The target is the FAD assembly factor SdhE from Pseudomonadota: MSMTDKTESSGAVSDPSPASRAPSRLRWRCRRGMRELDVLLERYLQERYPSAAAAEQQAFEALLDLPDPQLFAYLMRRESPADPEWIHVIDKLTNVDH

The starting binder is a 123-residue nanobody (VHH): ELQLVESGGGLVQAGGSLTVSCAASGFTFSDYSMGWSRQAPGKERELVAAIRNDGRTRYADTVKGRFTISRDNAKNTLYLQMNSLKPEDTAMYYCAATLPTVTTLDTRYWFYWGQGTQVTVSG

Computed backbone of the complex, before any changes:
Amino acid sequence: MSMTDKTESSGAVSDPSPASRAPSRLRWRCRRGMRELDVLLERYLQERYPSAAAAEQQAFEALLDLPDPQLFAYLMRRESPADPEWIHVIDKLTNVDH
Amino acid sequence: ELQLVESGGGLVQAGGSLTVSCAASGFTFSDYSMGWSRQAPGKERELVAAIRNDGRTRYADTVKGRFTISRDNAKNTLYLQMNSLKPEDTAMYYCAATLPTVTTLDTRYWFYWGQGTQVTVSG
């Protein structure tokens, strides 16, 4: 009684898990064509993202969904998001010391 | 639209002093971290001083104690006071700008650049 219900589930090719897709998929999403964004996002992805807590990682990924003008406004501190984890990631994006 | 124009370069004797300035226009100056870099012939560009939008400064070791970066947000002007000048300070000096709170001396994180003013230290 393998029902027709299972025809798509286990045999279907699904997207890889977030961990297996994160480096290449996120790297591509960091390349926006705006040098200010590309440099800061790619540096964060390489240097901080792998060791960040899951909540920080999720916040970074959510920030990548923003339009470039909005993300840039946050980085310029012209606007501030309400989510404390987004604020934390924005701080880390511009803190390139060390 | 974003413009950085350096001035005040010239010829100075070793041990002397010189101030270079950078006039900024086309953007809200107080939003940006500002810096001075230099490039000597045959050398790579290096940032020698940076100042955040909140006034915090950072200096390259080669200029600490001799150079002072400052900004006047009301005049949209960046300054570099250079004292105890040495022949190895001879370079084209460039004004640079980047996002707020950034003070790294790594030029990769500095996105807006002026045309430069030449400083030549003789002797």
């Amino acid at each position: 009684m393998s029902m027709t219900d299972k025809t798509e589930s286990s045999g279907a090719v699904s997207d890889p898990s977030p961990a297996s897709r994160a480096p290449s998929r996120l790297r591509w999403r960091c390349r926006r064509g705006m040098r200010e964004l590309d440099v800061l996002l790619e540096r964060y992805l390489q240097e901080r993202y792998p060791s960040a807590a899951a909540a920080e990682q999720q916040a970074f990924e959510a920030l990548l969904d923003l339009p470039d003008p909005q993300l840039f406004a946050y980085l310029m501190r012209r606007e501030s998001p309400a989510d404390p984890e987004w604020i934390h990631v924005i701080d880390k994006l511009t803190n390139v010391d060390h | 639209e974003l413009q950085l124009v350096e001035s005040g370069g010239g010829l100075v004797q070793a041990g002397g002093s010189l101030t270079v300035s950078c006039a900024a226009s086309g953007f809200t100056f107080s939003d940006y971290s500002m810096g001075w870099s230099r490039q000597a012939p045959g050398k790579e560009r290096e940032l020698v001083a940076a100042i955040r939008n909140d006034g915090r400064t950072r200096y390259a070791d080669t200029v600490k104690g001799r150079f002072t970066i400052s900004r006047d947000n009301a005049k949209n002007t960046l300054y570099l006071q250079m004292n105890s000048l040495k022949p190895e300070d001879t370079a084209m000096y460039y004004c640079a700008a980047t996002l707020p709170t950034v003070t790294t001396l790594d030029t990769r994180y500095w996105f807006y650049w002026g045309q430069g003013t030449q400083v030549t230290v003789s002797g």

The site brings together three parts of SdhE: a helical stretch from Arg35 to Arg43, a hydrophobic patch at Phe72, Leu75 and Met76 followed by loop residues Arg77 and Arg78, and the C-terminal segment around Thr94 to Asp97. Numbering is sequential along each chain and follows no antibody scheme.

The starting binder relies mainly on CDR3. Its Leu99 and Pro100 lie over the target's Met76 region, Thr101, Val102 and Thr104 meet the C-terminal segment, and Tyr109, Phe111 and Tyr112 face the helical stretch. Binder Asp31 (CDR1) and Arg58 (CDR2) form salt bridges with target Arg78 and Asp97, respectively. All structures and outcomes here come from computational prediction, and none from experiment. Each variant is built on and compared with the incumbent, the best design so far.

Combining Arg56Gly, Phe111Tyr and Tyr112Phe leaves the binder's predicted hold on the target far looser than the incumbent's. Beforehand, Phe111 rests against target Arg35, Glu36 and Val39, Tyr112 hydrogen-bonds to Glu36, and Arg56 in CDR2 has no lasting contact. The variant cannot be placed reliably. Adding a hydroxyl to one ring or removing it from the other may upset the fit, but no single substitution can be blamed, and none is kept.

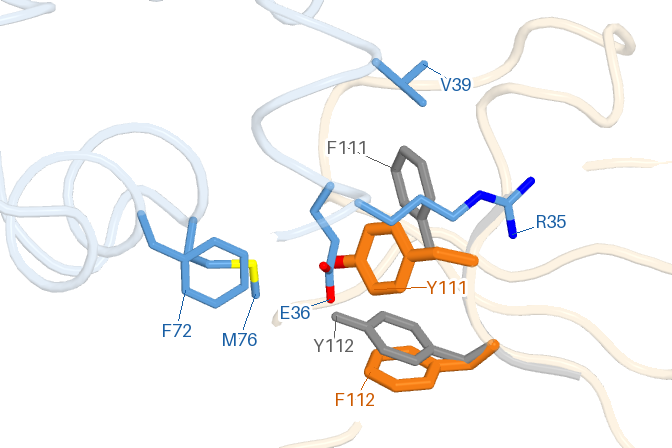
Phe111Tyr and Tyr112Phe are overlaid on the incumbent's pose near target Arg35, Glu36 and Val39, with old side chains gray, new ones orange and target residues blue. Dashes in these pictures mark polar contacts in a single prediction; the text goes by what most predictions agree on, which may be fewer bonds.

In the Leu99Val variant, the modelled interaction is essentially preserved. Leucine contacts target Phe72, Leu75 and Met76, whereas the shorter valine meets Leu40, Met76 and Thr94. One set of largely nonpolar contacts appears to compensate for the other, and the incumbent stays.

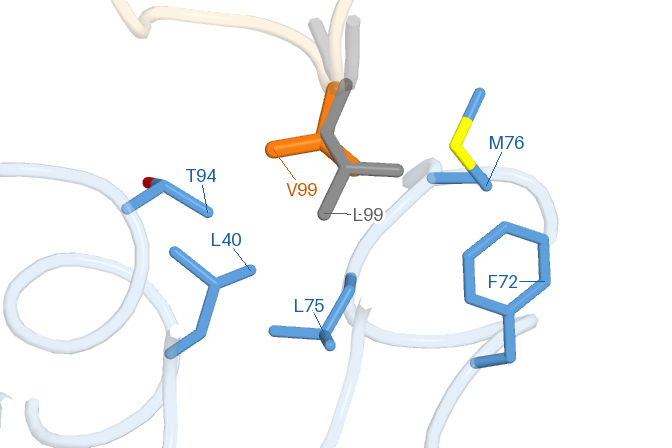
Leu99Val is shown among target Leu40, Phe72, Leu75, Met76 and Thr94.

Upon Phe111Leu, the complex is predicted to form far less readily. The ring that lies along target Arg35, Glu36 and Val39 is gone, and no dependable binding geometry emerges. Since leucine is also nonpolar, the breadth and flatness of phenylalanine probably matter on this helix surface. Phe111 is retained.

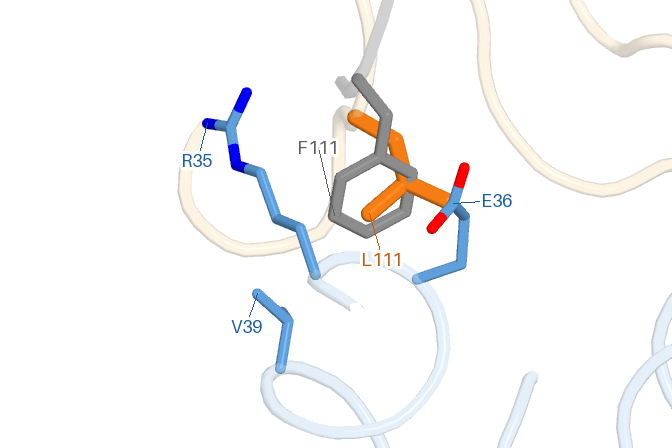
Phe111Leu is shown beside target Arg35, Glu36 and Val39.

Thr101Leu leaves the computed hold tighter. Threonine hydrogen-bonds to target Thr94, while leucine only grazes Arg77 and Asp97. The salt bridge from binder Arg58 to target Asp97 also disappears, as does the contact of binder Val102 with target Thr94. These changes do not explain the gain, but the variant becomes the incumbent.

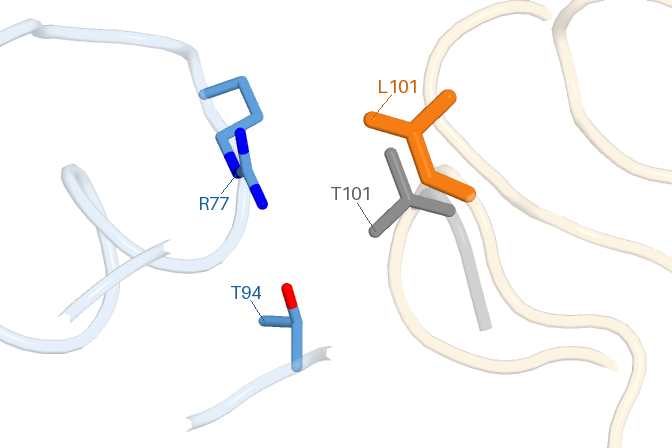
Thr101Leu is shown with target Arg77 and Thr94.

In the Tyr109Arg variant, the predicted interaction is greatly weakened. Tyrosine lies against target Val39, Arg43 and Val96. Arginine contacts Leu40 and Arg43, losing both valines and bringing its positive charge close to that of Arg43. With the surrounding loop as it stands, the lost packing and the repulsion seem to go uncompensated, and the variant is set aside.

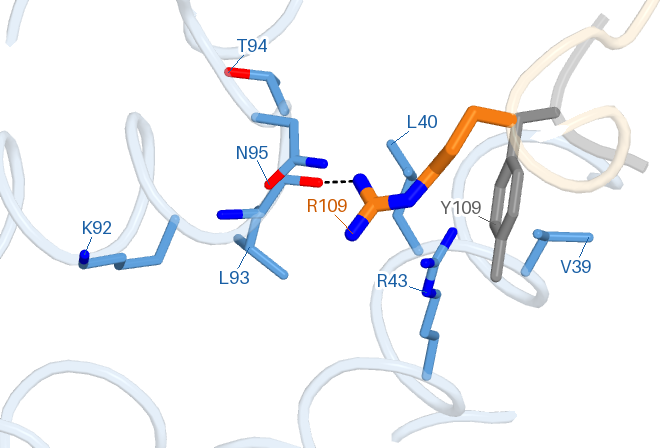
Tyr109Arg is shown with target Val39, Leu40, Arg43 and Lys92 to Asn95.

Upon Arg108Asn, the complex is expected to form about as readily as before. Either side chain at this CDR3 position merely brushes target Val39, which suggests that the positive charge contributes little. Binder Leu99 loses its contact with target Phe72 at no evident cost. The incumbent is unchanged.

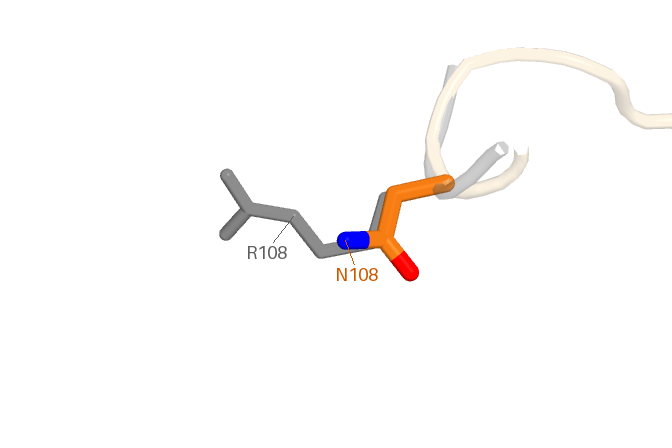
Arg108Asn is shown with no target residue near enough to draw.

Together, Thr57Pro, Leu101Gly and Val102Thr leave the modelled hold looser. Position 57 in CDR2 has no persistent target contact in either form. Gly101 gives up leucine's light touch on target Arg77, while Thr102 keeps valine's contact with target Val96 and adds a hydrogen bond to Asp97. Glycine's flexibility or proline's backbone restriction could be costly, but the effects are not separated. The set is not adopted.

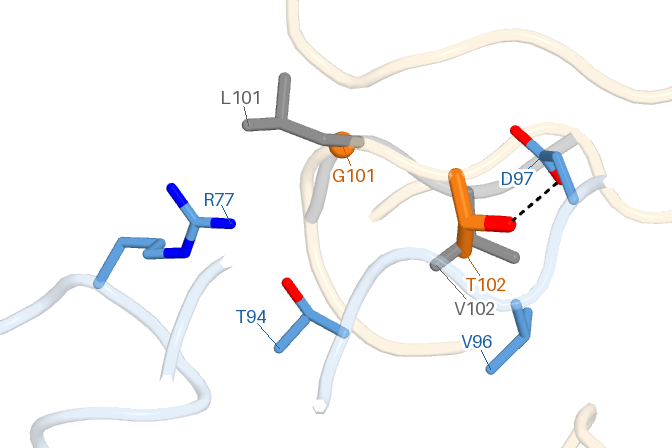
Val102Thr and Leu101Gly are shown with target Arg77, Thr94, Val96 and Asp97.

In the variant carrying Tyr32Val, Pro100Gln and Tyr109Phe, the computed interaction is weakened. In CDR1, Val32 loses tyrosine's hydrogen bond to target Arg78 and scarcely reaches Met76. Gln100 keeps target Arg77 but loses Met76, and Phe109 retains tyrosine's partners. The binder's Asp31 salt bridge and Thr104 contact with target Val96 also vanish, and Leu99 trades target Phe72 for Thr94. Erosion around Met76 and Arg78 is a plausible cause, and the incumbent stays.

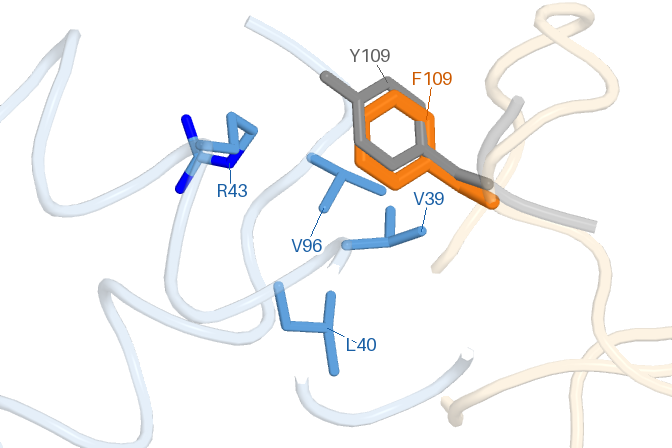
Tyr109Phe is shown with target Val39, Leu40, Arg43 and Val96.

Upon Leu99Ile, the complex is predicted to form more readily. Isoleucine keeps leucine's current contacts with target Leu40 and Met76 and exchanges Phe72 for Thr94. Valine reaches the same partners in the starting design without benefit, so the partners alone do not explain the gain; finer shape or the neighbouring sequence may matter. Ile99 joins Leu101 in the incumbent.

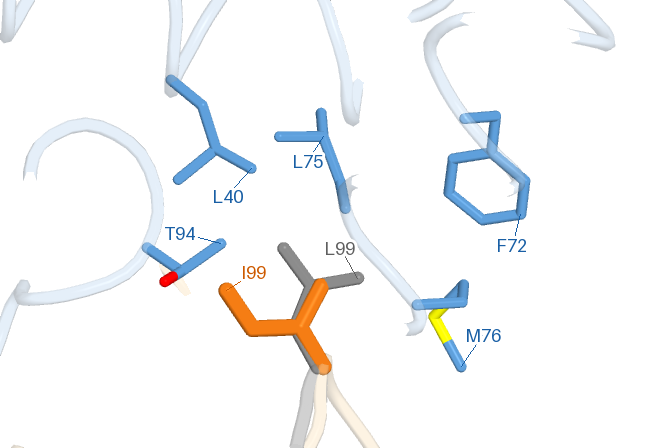
Leu99Ile is shown among target Leu40, Phe72, Leu75, Met76 and Thr94.

Combining Ile99Val, Val102Thr and Tyr109Arg leaves the predicted hold tighter. Val99 adds target Leu75 to isoleucine's partners. Thr102 replaces a nonpolar contact with target Val96 by hydrogen bonds to the backbone of Thr94 and Asn95. Arg109 leaves target Val39 and Val96 and, although near the like charge of Arg43, hydrogen-bonds to the backbone of Lys92 and Leu93. Target Asp97 gains a salt bridge with binder Arg52, a main-chain hydrogen bond with Leu101 and contact with Thr103, while binder Thr104 releases target Val96 and Asp97.

Each new residue has appeared in an earlier variant without an overall gain, which suggests that its value depends on its neighbours, here perhaps through a closer fit of CDR3 to the target's C-terminal backbone. All three substitutions are carried forward.

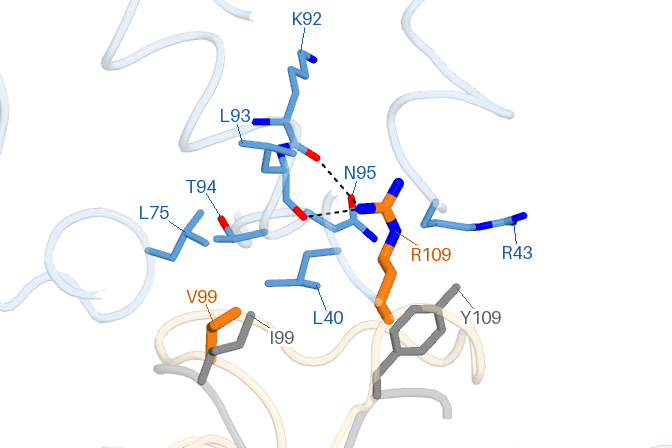
Tyr109Arg and Ile99Val are shown with target Leu40, Arg43, Leu75 and Lys92 to Asn95.

In the Asp31Trp variant, the modelled interaction is severely weakened. The carboxylate that pairs with target Arg78 is removed, and the binder's position becomes uncertain. A bulky indole may fit poorly where a small polar side chain meets this arginine. Asp31 stays.

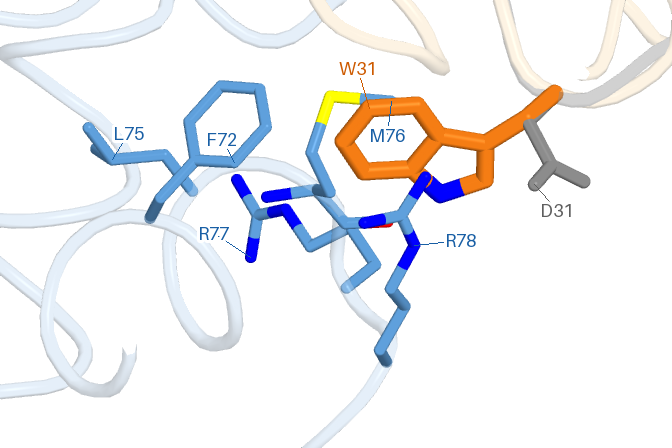
Asp31Trp is overlaid on the incumbent's pose near target Met76, Arg77 and Arg78.

Upon Arg109Ile, the complex is expected to form about as readily. Isoleucine forfeits the hydrogen bonds to the target's Lys92 and Leu93 backbone, but removes the like-charge pairing with Arg43 and adds contact with Leu40. Binder Arg58 and Arg108 gain salt bridges with target Asp97 and Glu47, respectively. Gains and losses apparently balance, and Arg109 is retained.

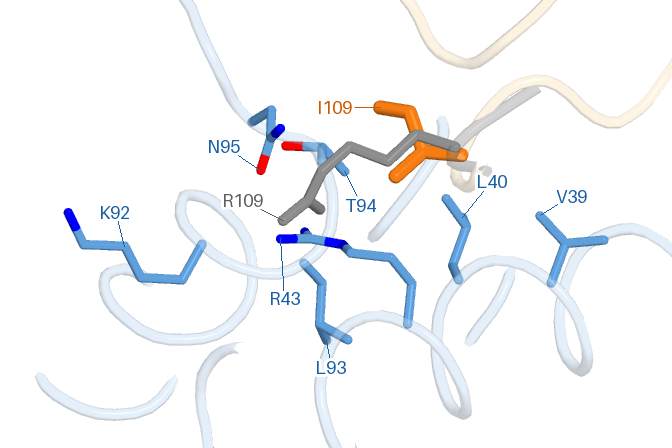
Arg109Ile is shown with target Leu40, Arg43 and Lys92 to Asn95.

Arg108Ile leaves the computed hold far looser. In the incumbent, Arg108 lies against target Arg43 despite their shared charge; with isoleucine, no trustworthy arrangement is found. Given the earlier tolerance of asparagine, a nonpolar, beta-branched side chain may disturb the loop more than the loss of charge does. The substitution is dropped.

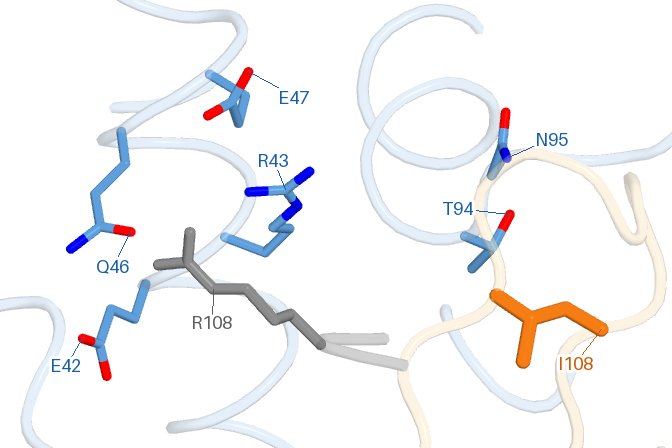
Arg108Ile is overlaid on the incumbent's pose near target Glu42, Arg43, Gln46 and Glu47.

In the variant with Asp31Gln, Arg108His and Tyr112His, the predicted interaction is roughly preserved. Gln31 turns the salt bridge with target Arg78 into a hydrogen bond, His108 still contacts target Arg43 without the like-charge pairing, and His112 keeps tyrosine's packing and hydrogen bond with target Glu36. Binder Arg109 gains target Leu40 but loses its hydrogen bonds to the backbone. The polar replacements seem collectively to fill the old roles, and the incumbent stands.

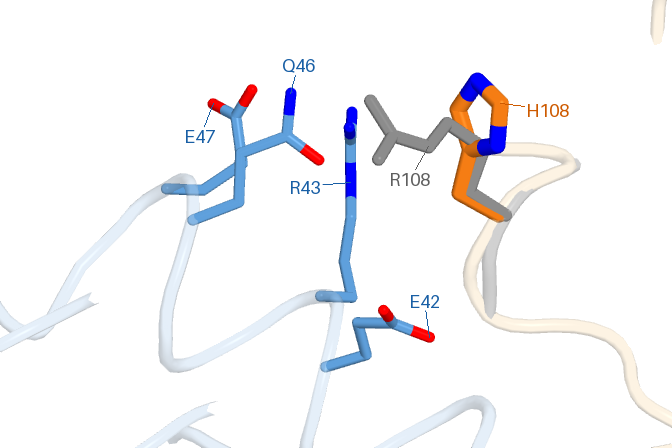
Arg108His is shown with target Glu42, Arg43, Gln46 and Glu47.

Upon Thr102His, the modelled complex forms far less readily. The threonine that hydrogen-bonds to the backbone of target Thr94 and Asn95 is lost, and the binder finds no well-defined placement. Because valine serves here in earlier designs, the ring's bulk is a likely problem beyond the missing hydroxyl. Thr102 stays.

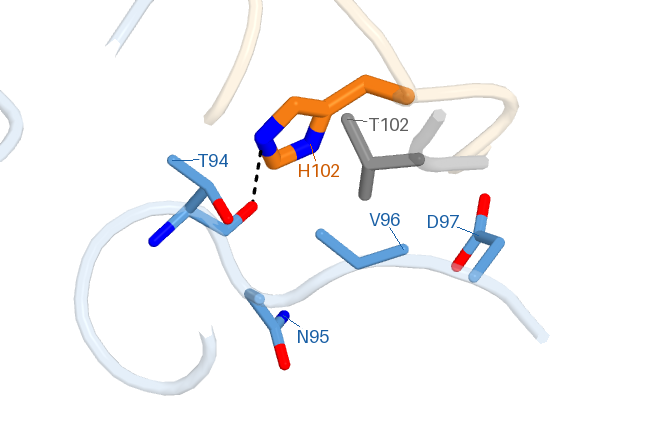
Thr102His is shown beside target Thr94, Asn95, Val96 and Asp97.

Together, Thr103His, Arg108Ile and Phe111Arg leave the predicted hold far looser. In the incumbent, Thr103 hydrogen-bonds to target Asp97, Arg108 meets target Arg43, and Phe111 covers target Arg35, Glu36, Val39 and Leu40. The variant's geometry is too uncertain to assign contacts. Arginine plausibly suits that partly nonpolar surface poorly, but Arg108Ile is very damaging alone, so the other substitutions cannot be judged separately. None is kept.

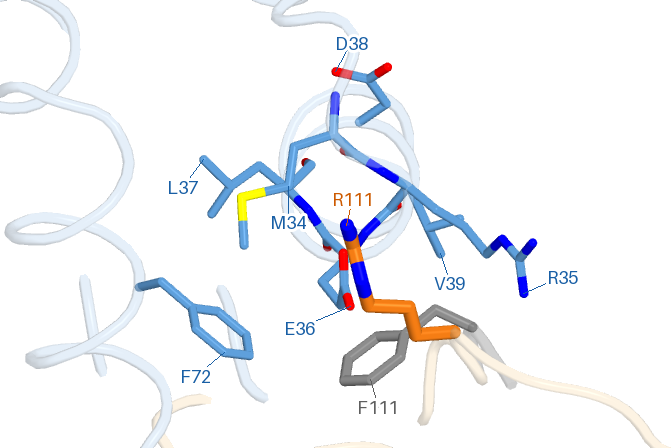
Phe111Arg is overlaid on the incumbent's pose near target Arg35, Glu36, Val39 and Phe72.

The best design carries Leu99Val, Thr101Leu, Val102Thr and Tyr109Arg, has a confidently modelled interface, and is predicted to bind far better than the starting nanobody: ELQLVESGGGLVQAGGSLTVSCAASGFTFSDYSMGWSRQAPGKERELVAAIRNDGRTRYADTVKGRFTISRDNAKNTLYLQMNSLKPEDTAMYYCAATVPLTTTLDTRRWFYWGQGTQVTVSG

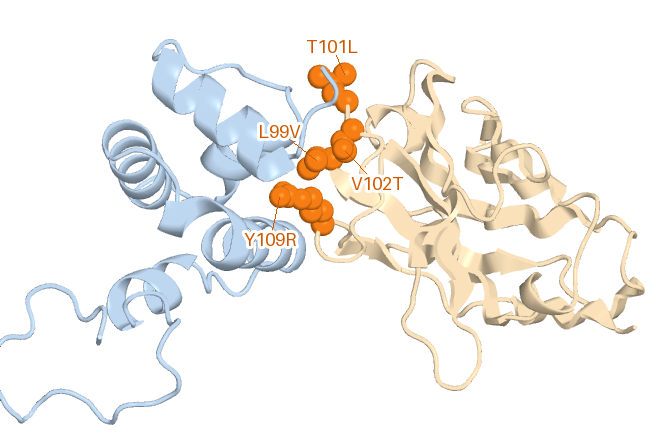
The whole final complex is shown with the target pale blue, the binder pale orange and the side chains that differ from the start as orange spheres.

Against this target, the predictions favor a CDR3 that covers the nonpolar helix surfaces while hydrogen-bonding along the C-terminal segment. They favor phenylalanine at binder position 111, over target Arg35 to Leu40, and a branched aliphatic residue at 99, against target Leu40 and Met76, with binder Tyr32 and Pro100 also meeting Met76. Leucine is preferred to threonine at 101. Position 102 appears to need a compact side chain, and in the best design binder Thr102 and Thr103 engage target Thr94, Asn95 and Asp97, supported by CDR2 salt bridges from Arg52 and Arg56 to Asp97.

Polar side chains are favored at binder positions 31, 108 and 112, facing target Arg78, Arg43 and Glu36, respectively, though charge seems dispensable. Position 109 depends on context: arginine is strongly disfavored as a lone replacement for tyrosine, yet arginine and isoleucine both serve alongside Val99 and Thr102. The predictions argue against bulky rings at 31 and 102, isoleucine at 108, and loss of the aromatic ring at 111.